The target is the protein-export protein SecB.

Target sequence: MAQEITNDQANGQASQPQLVMQKIYVKDVSFEAPNAPQIFQEIGDSEQPQVQLNLGQKATDLGNDLYEVVLSLTLTCTIGQRTAYLAEVEQAGLFGIAGFSETDHAGIIGSYCPNLLFPYARQVISSLVLEGGFPPFLLQPINFDALFAEQQRRMMGGDDAPATLNS

Starting nanobody, numbered sequentially like the target: QVQLQESGGGLVQPGGSLRLSCAASGFIDTIFGMRWYRQAPGEEREFVAFIEYLGRYTNYADSVKGRFTISRDNGKNTLYLQMNSLKPEDTAVYFCVAGRWYQGDSWGQGTQVTVSS

Predicted structure:
Amino acid sequence: MAQEITNDQANGQASQPQLVMQKIYVKDVSFEAPNAPQIFQEIGDSEQPQVQLNLGQKATDLGNDLYEVVLSLTLTCTIGQRTAYLAEVEQAGLFGIAGFSETDHAGIIGSYCPNLLFPYARQVISSLVLEGGFPPFLLQPINFDALFAEQQRRMMGGDDAPATLNS
Amino acid sequence: QVQLQESGGGLVQPGGSLRLSCAASGFIDTIFGMRWYRQAPGEEREFVAFIEYLGRYTNYADSVKGRFTISRDNGKNTLYLQMNSLKPEDTAVYFCVAGRWYQGDSWGQGTQVTVSS
């Protein structure tokens, strides 16, 4: 319904930035509950569930200003020393990205894209956990701008080297 | 995991040139940027150069600007450092470092560069 002609500048200049999400899709999904059904007897017990989220990302230049960005979420829940479940999704988007400065392009790949993909990945994870017979779990918001800024700072002159490499 | 292997180090006279290479293998799709880092005996590690994914952004330490060039071959998963106008103070072990999304950095074993007459 809304028209965005003024944002496109209508005169066809190749220098105008273009950012288009062409497709969102799941590349991979998995769910495991290795200690079911016995683990269900421990839900609500004195041992609290512990949940850990691990993030991953890949970005692939497909040519013609087209990029695939994949956000990976791995959610692991343990009760005591036993795994209750492991839920994983690789949530992908296909993005056209053209006409941006070097720094803006980096921010699009490193912050904008995962920010856009995360709610979709979050829903897949939530659905997997619910279908696994476990209490609903909703991932908290993630500040991808802050994560990207810290990664850039670390690579520009950070001293986060593993000690074993320096011995 | 990502494995990095440096090559191209050696002994060179002042004013000479060397080209360092770093071959990356493993889960290389998880890399957002790569850098060269160096360490002389008894000194702290020093940032040398950085290149972002696709080679669109680069940055250099002031001590090497205009003399060193970082580059990447997208088709070969290889990082390069072209070092020109070498000085004795460039003598160090040079490390290739890969920055991985949301994970700790991966480091190569290093390659020795010695600049002396």
């Amino acid at each position: 319904m809304a028209q965005e002609i003024t944002n496109d500048q209508a005169n066809g200049q190749a220098s105008q930035p273009q950012l288009v999400m062409q497709k969102i899709y799941v590349k991979d999904v998995s769910f495991e509950a290795p200690n079911a059904p016995q683990i269900f007897q421990e839900i609500g017990d004195s041992e609290q569930p512990q949940v850990q989220l691990n993030l991953g990302q890949k970005a692939t230049d497909l040519g013609n200003d087209l990029y695939e960005v994949v956000l990976s979420l791995t959610l692991t829940c343990t009760i005591g020393q036993r795994t209750a479940y492991l839920a994983e999704v690789e949530q992908a988007g296909l993005f056209g990205i053209a006409g941006f400065s070097e720094t803006d392009h980096a921010g699009i790949i490193g912050s904008y894209c995962p920010n856009l993909l995360f709610p979709y990945a979050r829903q897949v994870i939530s659905s997997l956990v619910l279908e696994g017979g476990f209490p609903p779990f909703l991932l908290q918001p993630i500040n991808f701008d802050a994560l990207f800024a810290e990664q850039q700072r670390r690579m520009m002159g950070g001293d986060d080297a593993p000690a074993t490499l320096n011995s | 995991q990502v494995q990095l292997q440096e090559s191209g180090g050696g002994l060179v006279q002042p004013g000479g040139s060397l080209r360092l290479s770093c071959a990356a293998s493993g889960f290389i799709d998880t890399i957002f940027g790569m850098r060269w880092y160096r360490q002389a005996p008894g000194e702290e590690r020093e940032f040398v150069a950085f290149i972002e994914y696709l080679g669109r952004y680069t940055n250099y330490a002031d001590s090497v600007k205009g003399r060193f060039t970082i580059s990447r071959d997208n088709g070969k998963n290889t990082l390069y450092l072209q070092m020109n106008s070498l000085k004795p103070e460039d003598t160090a072990v040079y490390f290739c470092v890969a920055g991985r999304w949301y994970q700790g950095d991966s480091w190569g074993q290093g390659t020795q560069v010695t600049v002396s007459s």

Every structure and effect described here is a prediction, and none rests on a binding measurement.

Problem 1. The binder's CDR2 residue Tyr53 hydrogen-bonds to SecB's backbone at Ala59, Thr60 and Asp61. What does Tyr53Ser do?

Solution. Predicted binding is about the same, so the starting nanobody remains the working design. Serine makes no lasting contact, suggesting that tyrosine's bonds add little.

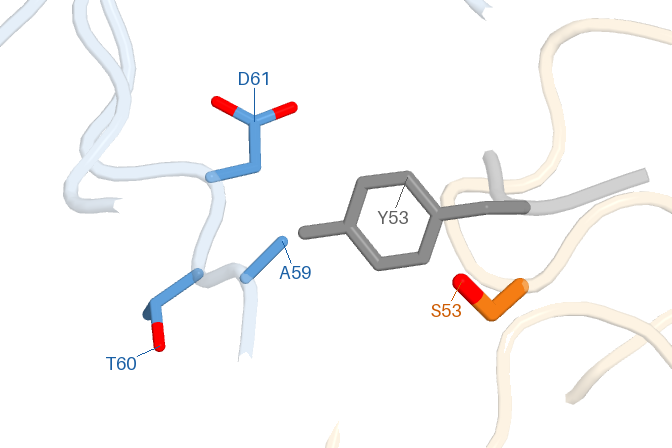
Tyr53Ser beside SecB's Ala59, Thr60 and Asp61, with the old side chain gray, the new orange and target residues blue. Only one of the repeated predictions is pictured each time, with dashes for its possible hydrogen bonds; the text goes by what most predictions agree on, which may be fewer bonds.

Problem 2. In CDR1, Asp29 rests against SecB's Lys58, while Gly99 in CDR3 grazes its Met155. How do Asp29Ala and Gly99Arg fare together?

Solution. Predicted binding is far weaker, and no reliable binding mode emerges. Losing an acid beside lysine or crowding the glycine site could be responsible.

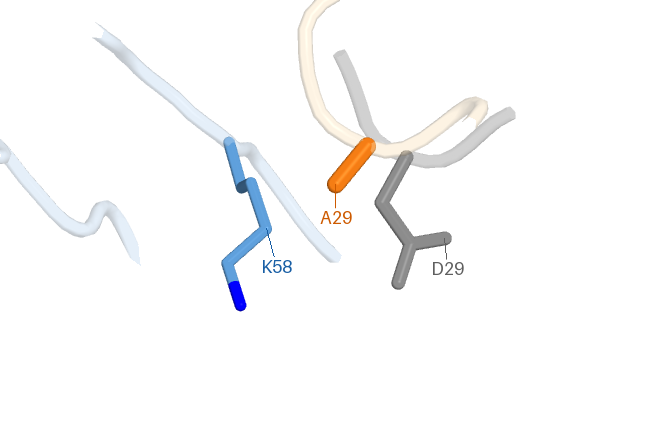
Asp29Ala near SecB's Lys58, overlaid on the earlier pose.

Problem 3. CDR3's Arg100 only brushes target Gln151 and Arg154. What follows from Arg100His plus Asp29Gln, beside target Lys58?

Solution. The pair is expected to reduce affinity sharply, leaving the binder's placement uncertain. Both designs lacking Asp29 fare badly, but neither isolates its role.

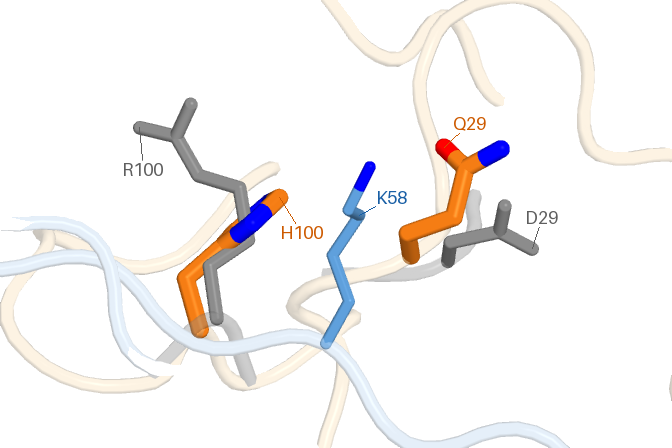
Asp29Gln and Arg100His on the earlier pose, with SecB's Lys58.

Problem 4. Phe50 in CDR2 lies against SecB's Met155 and Met156, and CDR3's Asp105 skims its Arg154, Met155 and Asp160. What about Phe50Ile with Asp105Asn?

Solution. These mutations are predicted to destabilize the complex greatly, with no convincing arrangement. The methionines may need a broad aromatic face, though the lost charge could also matter.

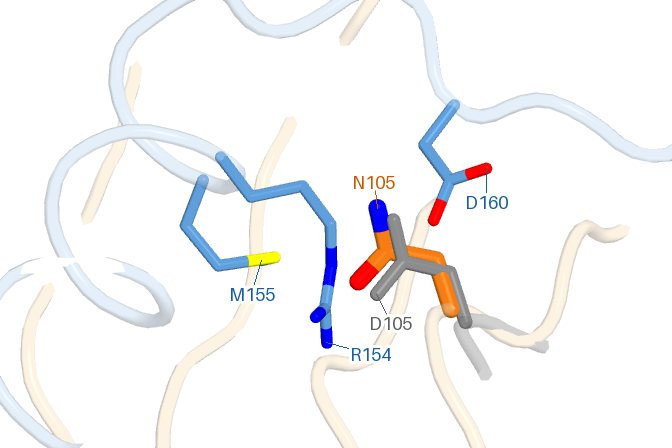
Asp105Asn on the earlier pose, near SecB's Arg154, Met155 and Asp160.

Problem 5. Binder Arg35 hydrogen-bonds to the backbone of target Met155, and CDR3's Trp101 contacts target Gln57, Ile109, Gly110 and Gln151. What do Arg35Leu and Trp101Ser do?

Solution. Predicted binding becomes much weaker, and no dependable pose remains. Serine may leave the space of the large indole unfilled, but either mutation could contribute.

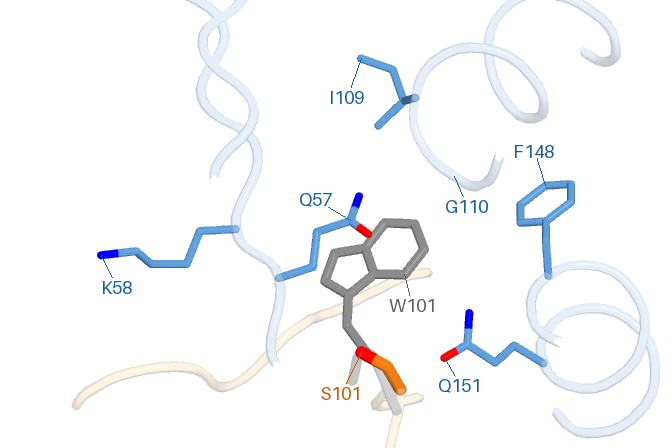
Trp101Ser on the earlier pose, among SecB's Gln57, Ile109, Gly110 and Gln151.

Problem 6. What happens when Arg35Ile alone replaces that CDR1 partner of target Met155?

Solution. Expected affinity hardly moves, and the working design stays. Ile35 has no stable contact, while binder Arg56 gains a hydrogen bond to target His105. Arg35 seems dispensable, making Trp101Ser the likelier cause of the preceding loss.

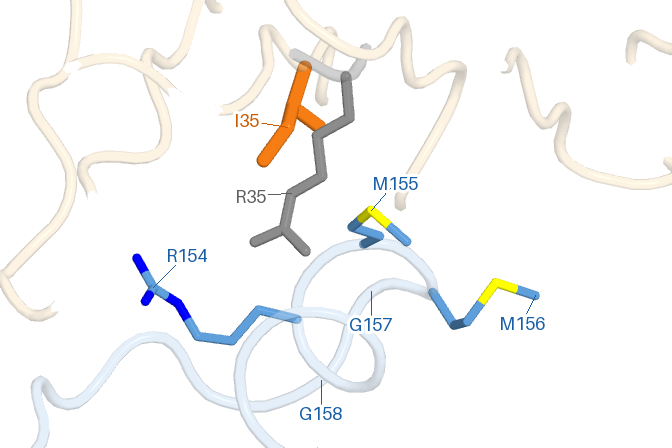
Arg35Ile beside SecB's Arg154 through Gly158.

Problem 7. Binder Tyr53 bonds along SecB's strand from Ala59 to Asp61. How does Tyr53Arg compare?

Solution. It is expected to enhance affinity and enters the working design. Arg53 keeps only the backbone bond to target Ala59, which binder Leu54 now touches, and binder Arg56 loses target Tyr67 and His105. These contacts do not readily explain the gain.

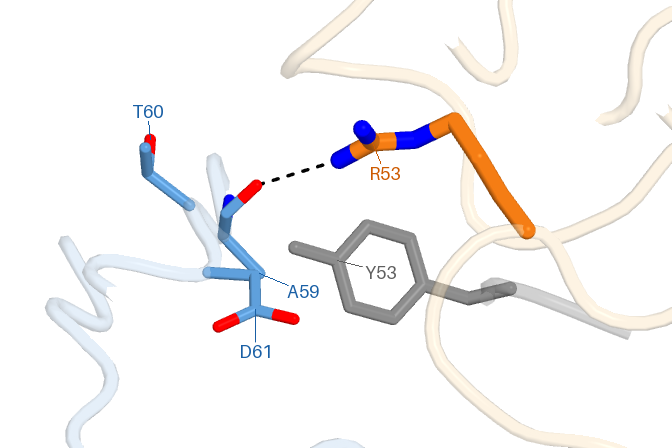
Tyr53Arg alongside SecB's Ala59, Thr60 and Asp61.

Problem 8. CDR3's Tyr102 sits between SecB's Leu55–Gln57 strand and its helical Phe144, Leu147 and Gln151. Binder Phe50 covers target Met155 and Met156. What results from Phe50Ala with Tyr102Val?

Solution. The complex is predicted to be far less stable, with no trustworthy geometry. Shrinking both aromatics probably removes much hydrophobic packing, although their shares cannot be separated.

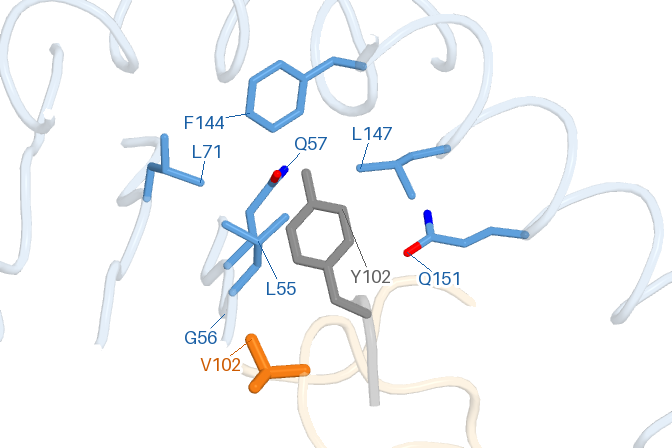
Tyr102Val on the earlier pose, with SecB's Leu55, Gln57, Phe144 and Leu147.

Problem 9. Phe32 in CDR1 leans on target Gln151 and Met155. What does Phe32Met do alone?

Solution. It is expected to reduce affinity greatly, and the binder cannot be placed reliably. In this setting, a flexible chain may not supply the support of a rigid ring.

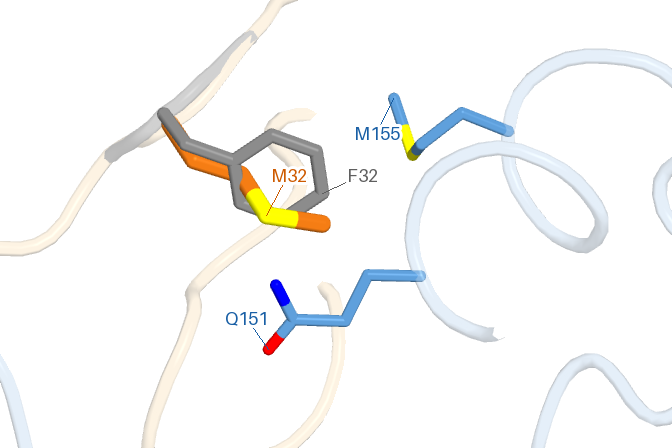
Phe32Met on the earlier pose, beside SecB's Gln151 and Met155.

Problem 10. In CDR2, Glu52 touches target Ala106 and Leu54 touches target Ala59. What comes of Glu52Tyr with Leu54Ile?

Solution. Predicted binding is stronger, and both mutations join the working design. Tyr52 retains SecB's Ala106, reaches its Met156 and hydrogen-bonds to its Gln152. Ile54 meets target Ala59, Thr60, Tyr67 and Ile109, while binder Phe32 gains target Phe148 and Gln152. Together they plausibly cover this largely nonpolar surface better.

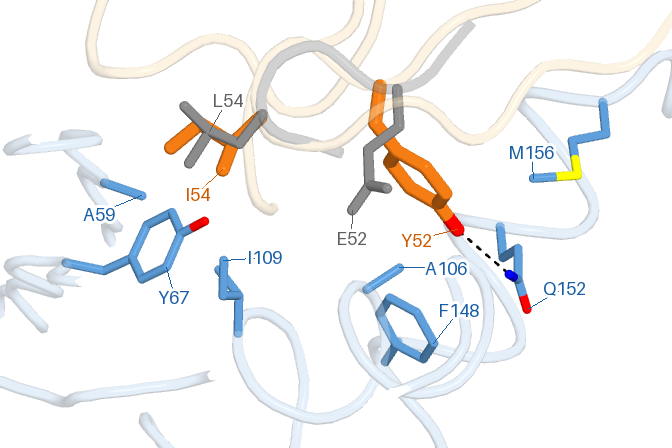
Glu52Tyr and Leu54Ile among SecB's Tyr67, Ala106, Ile109, Gln152 and Met156.

Problem 11. Binder Asp29 contacts SecB's Lys58 and pairs backbone to backbone with its Ala59. CDR2's Asn59 touches target Met156. What do Asp29Glu and Asn59Ile change?

Solution. Predicted affinity is essentially unchanged, and neither is kept. Both new residues preserve those contacts, which may explain the tolerance, although binder Phe32 loses its recent additions.

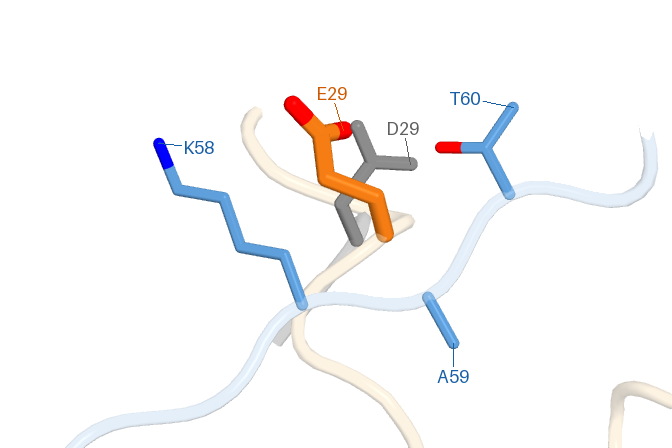
Asp29Glu next to SecB's Lys58, Ala59 and Thr60.

Problem 12. In the working design, Phe32 contacts target Phe148, Gln151, Gln152 and Met155, and Trp101 contacts target Gln57 and Gly110. How does Phe32Met fare with Trp101Tyr?

Solution. The pair is predicted to stabilize the complex and is carried forward. Met32 keeps the ring's partners, Tyr101 rests on target Gln57 and Ala59, and binder Tyr102 regains packing against target Gln151. Since Phe32Met alone was harmful earlier, its effect apparently depends on context, perhaps Tyr101 or the remodelled CDR2.

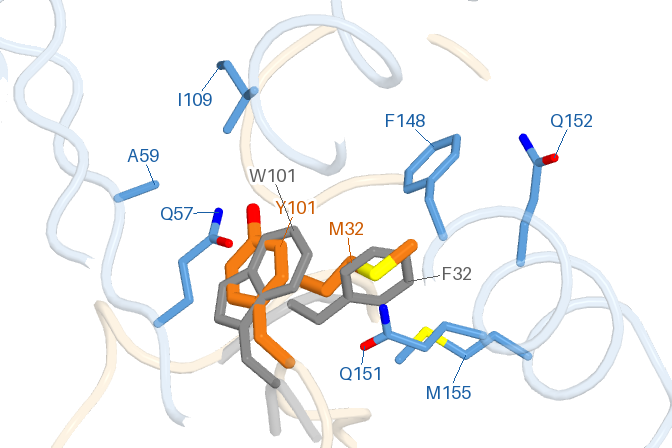
Phe32Met and Trp101Tyr with SecB's Gln57, Ala59, Phe148 and Met155.

Problem 13. Binder Ile54 nestles against target Ala59, Tyr67 and Ile109, and binder Tyr101 against target Gln57 and Ala59. What about Ile54Lys with Tyr101Trp?

Solution. Predicted binding is far weaker. Lys54 trades the packing for a salt bridge to target Asp61, while Trp101 contacts target Gln57, Ile109, Gly110 and Phe148. Tryptophan served in earlier designs, so losing isoleucine is a plausible cause, though Met32 may also need Tyr101.

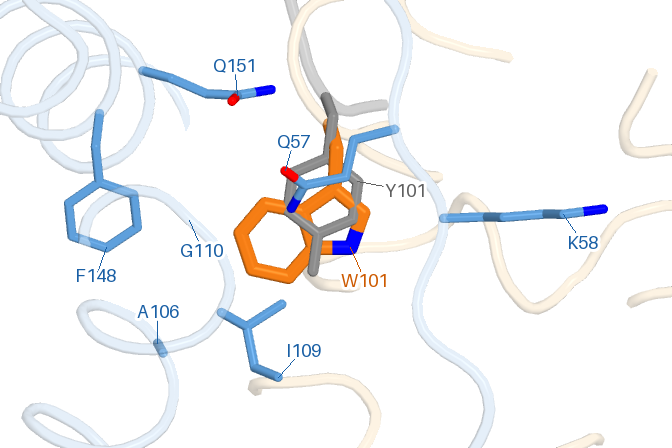
Tyr101Trp among SecB's Gln57, Ile109, Gly110 and Phe148.

Problem 14. CDR3's Gln103 lightly touches target Leu55, Gly56 and Arg154. What if Gln103Glu accompanies Ile54Gly, at SecB's Ala59, Tyr67 and Ile109 patch?

Solution. The combination is expected to reduce affinity. The binder shifts, with Gly54's backbone bonding to target Glu102 and Glu103 to the backbone of target Gln57. These polar contacts probably fail to repay the lost hydrophobic packing.

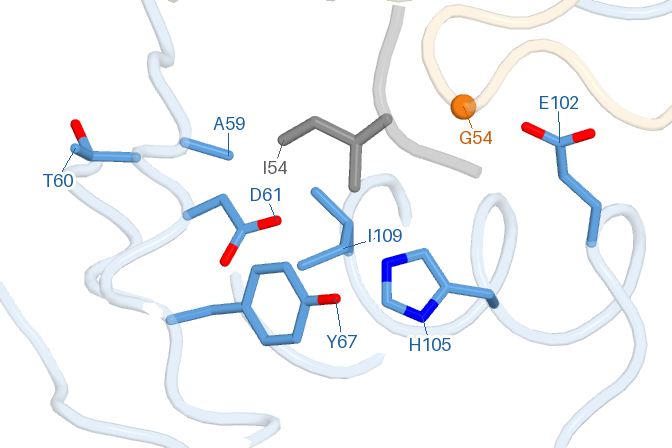
Ile54Gly near SecB's Ala59, Tyr67, Glu102 and Ile109.

Problem 15. Binder Tyr102 lies between SecB's strand and helix, hydrogen-bonding to its Gln57. What does Tyr102Phe do?

Solution. Predicted stability is about equal, so tyrosine stays. Phe102 loses that bond but keeps most of the packing and adds target Pro114, suggesting that the ring matters more than the hydroxyl.

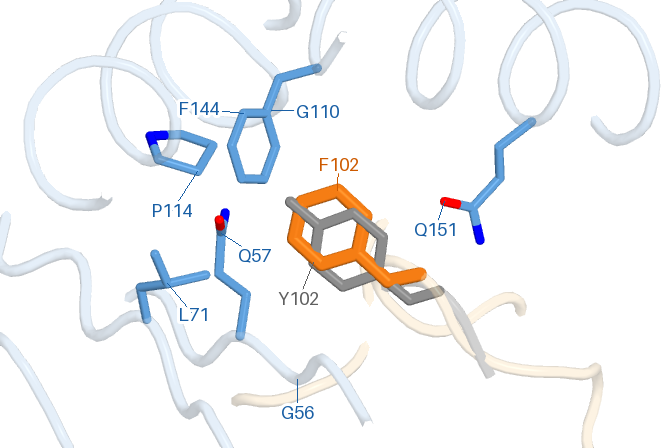
Tyr102Phe among SecB's Gln57, Pro114, Phe144 and Gln151.

The best design carries Phe32Met, Glu52Tyr, Tyr53Arg, Leu54Ile and Trp101Tyr, and its predicted binding is far stronger than the starting nanobody's.

Final sequence: QVQLQESGGGLVQPGGSLRLSCAASGFIDTIMGMRWYRQAPGEEREFVAFIYRIGRYTNYADSVKGRFTISRDNGKNTLYLQMNSLKPEDTAVYFCVAGRYYQGDSWGQGTQVTVSS

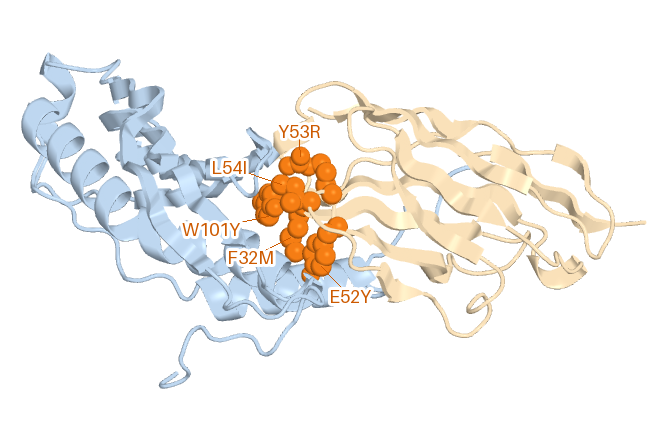
The final complex, with SecB pale blue, the binder pale orange and the mutated side chains as orange spheres.

The predictions favor a binder that packs across SecB's Leu55–Asp61 strand and the neighboring helices. In CDR3, that means tyrosine or phenylalanine at 102 and an aromatic at 101, with tyrosine the choice alongside Met32. In CDR2, they favor Tyr52 and Ile54 together, covering target Tyr67, Ala106, Ile109 and Met156, plus Arg53 and a retained Phe50 against the target's methionines. Binder position 32 suits a hydrophobic side chain matched to its neighbors, and 29 accepts either acid beside target Lys58.

Designs that shrink the aromatics at 50, 101 or 102, neutralize 29, or put lysine or glycine at 54 all have weaker predicted binding, although each warning comes from paired mutations. Above all, the predictions discourage giving up hydrophobic packing for a new salt bridge or hydrogen bond.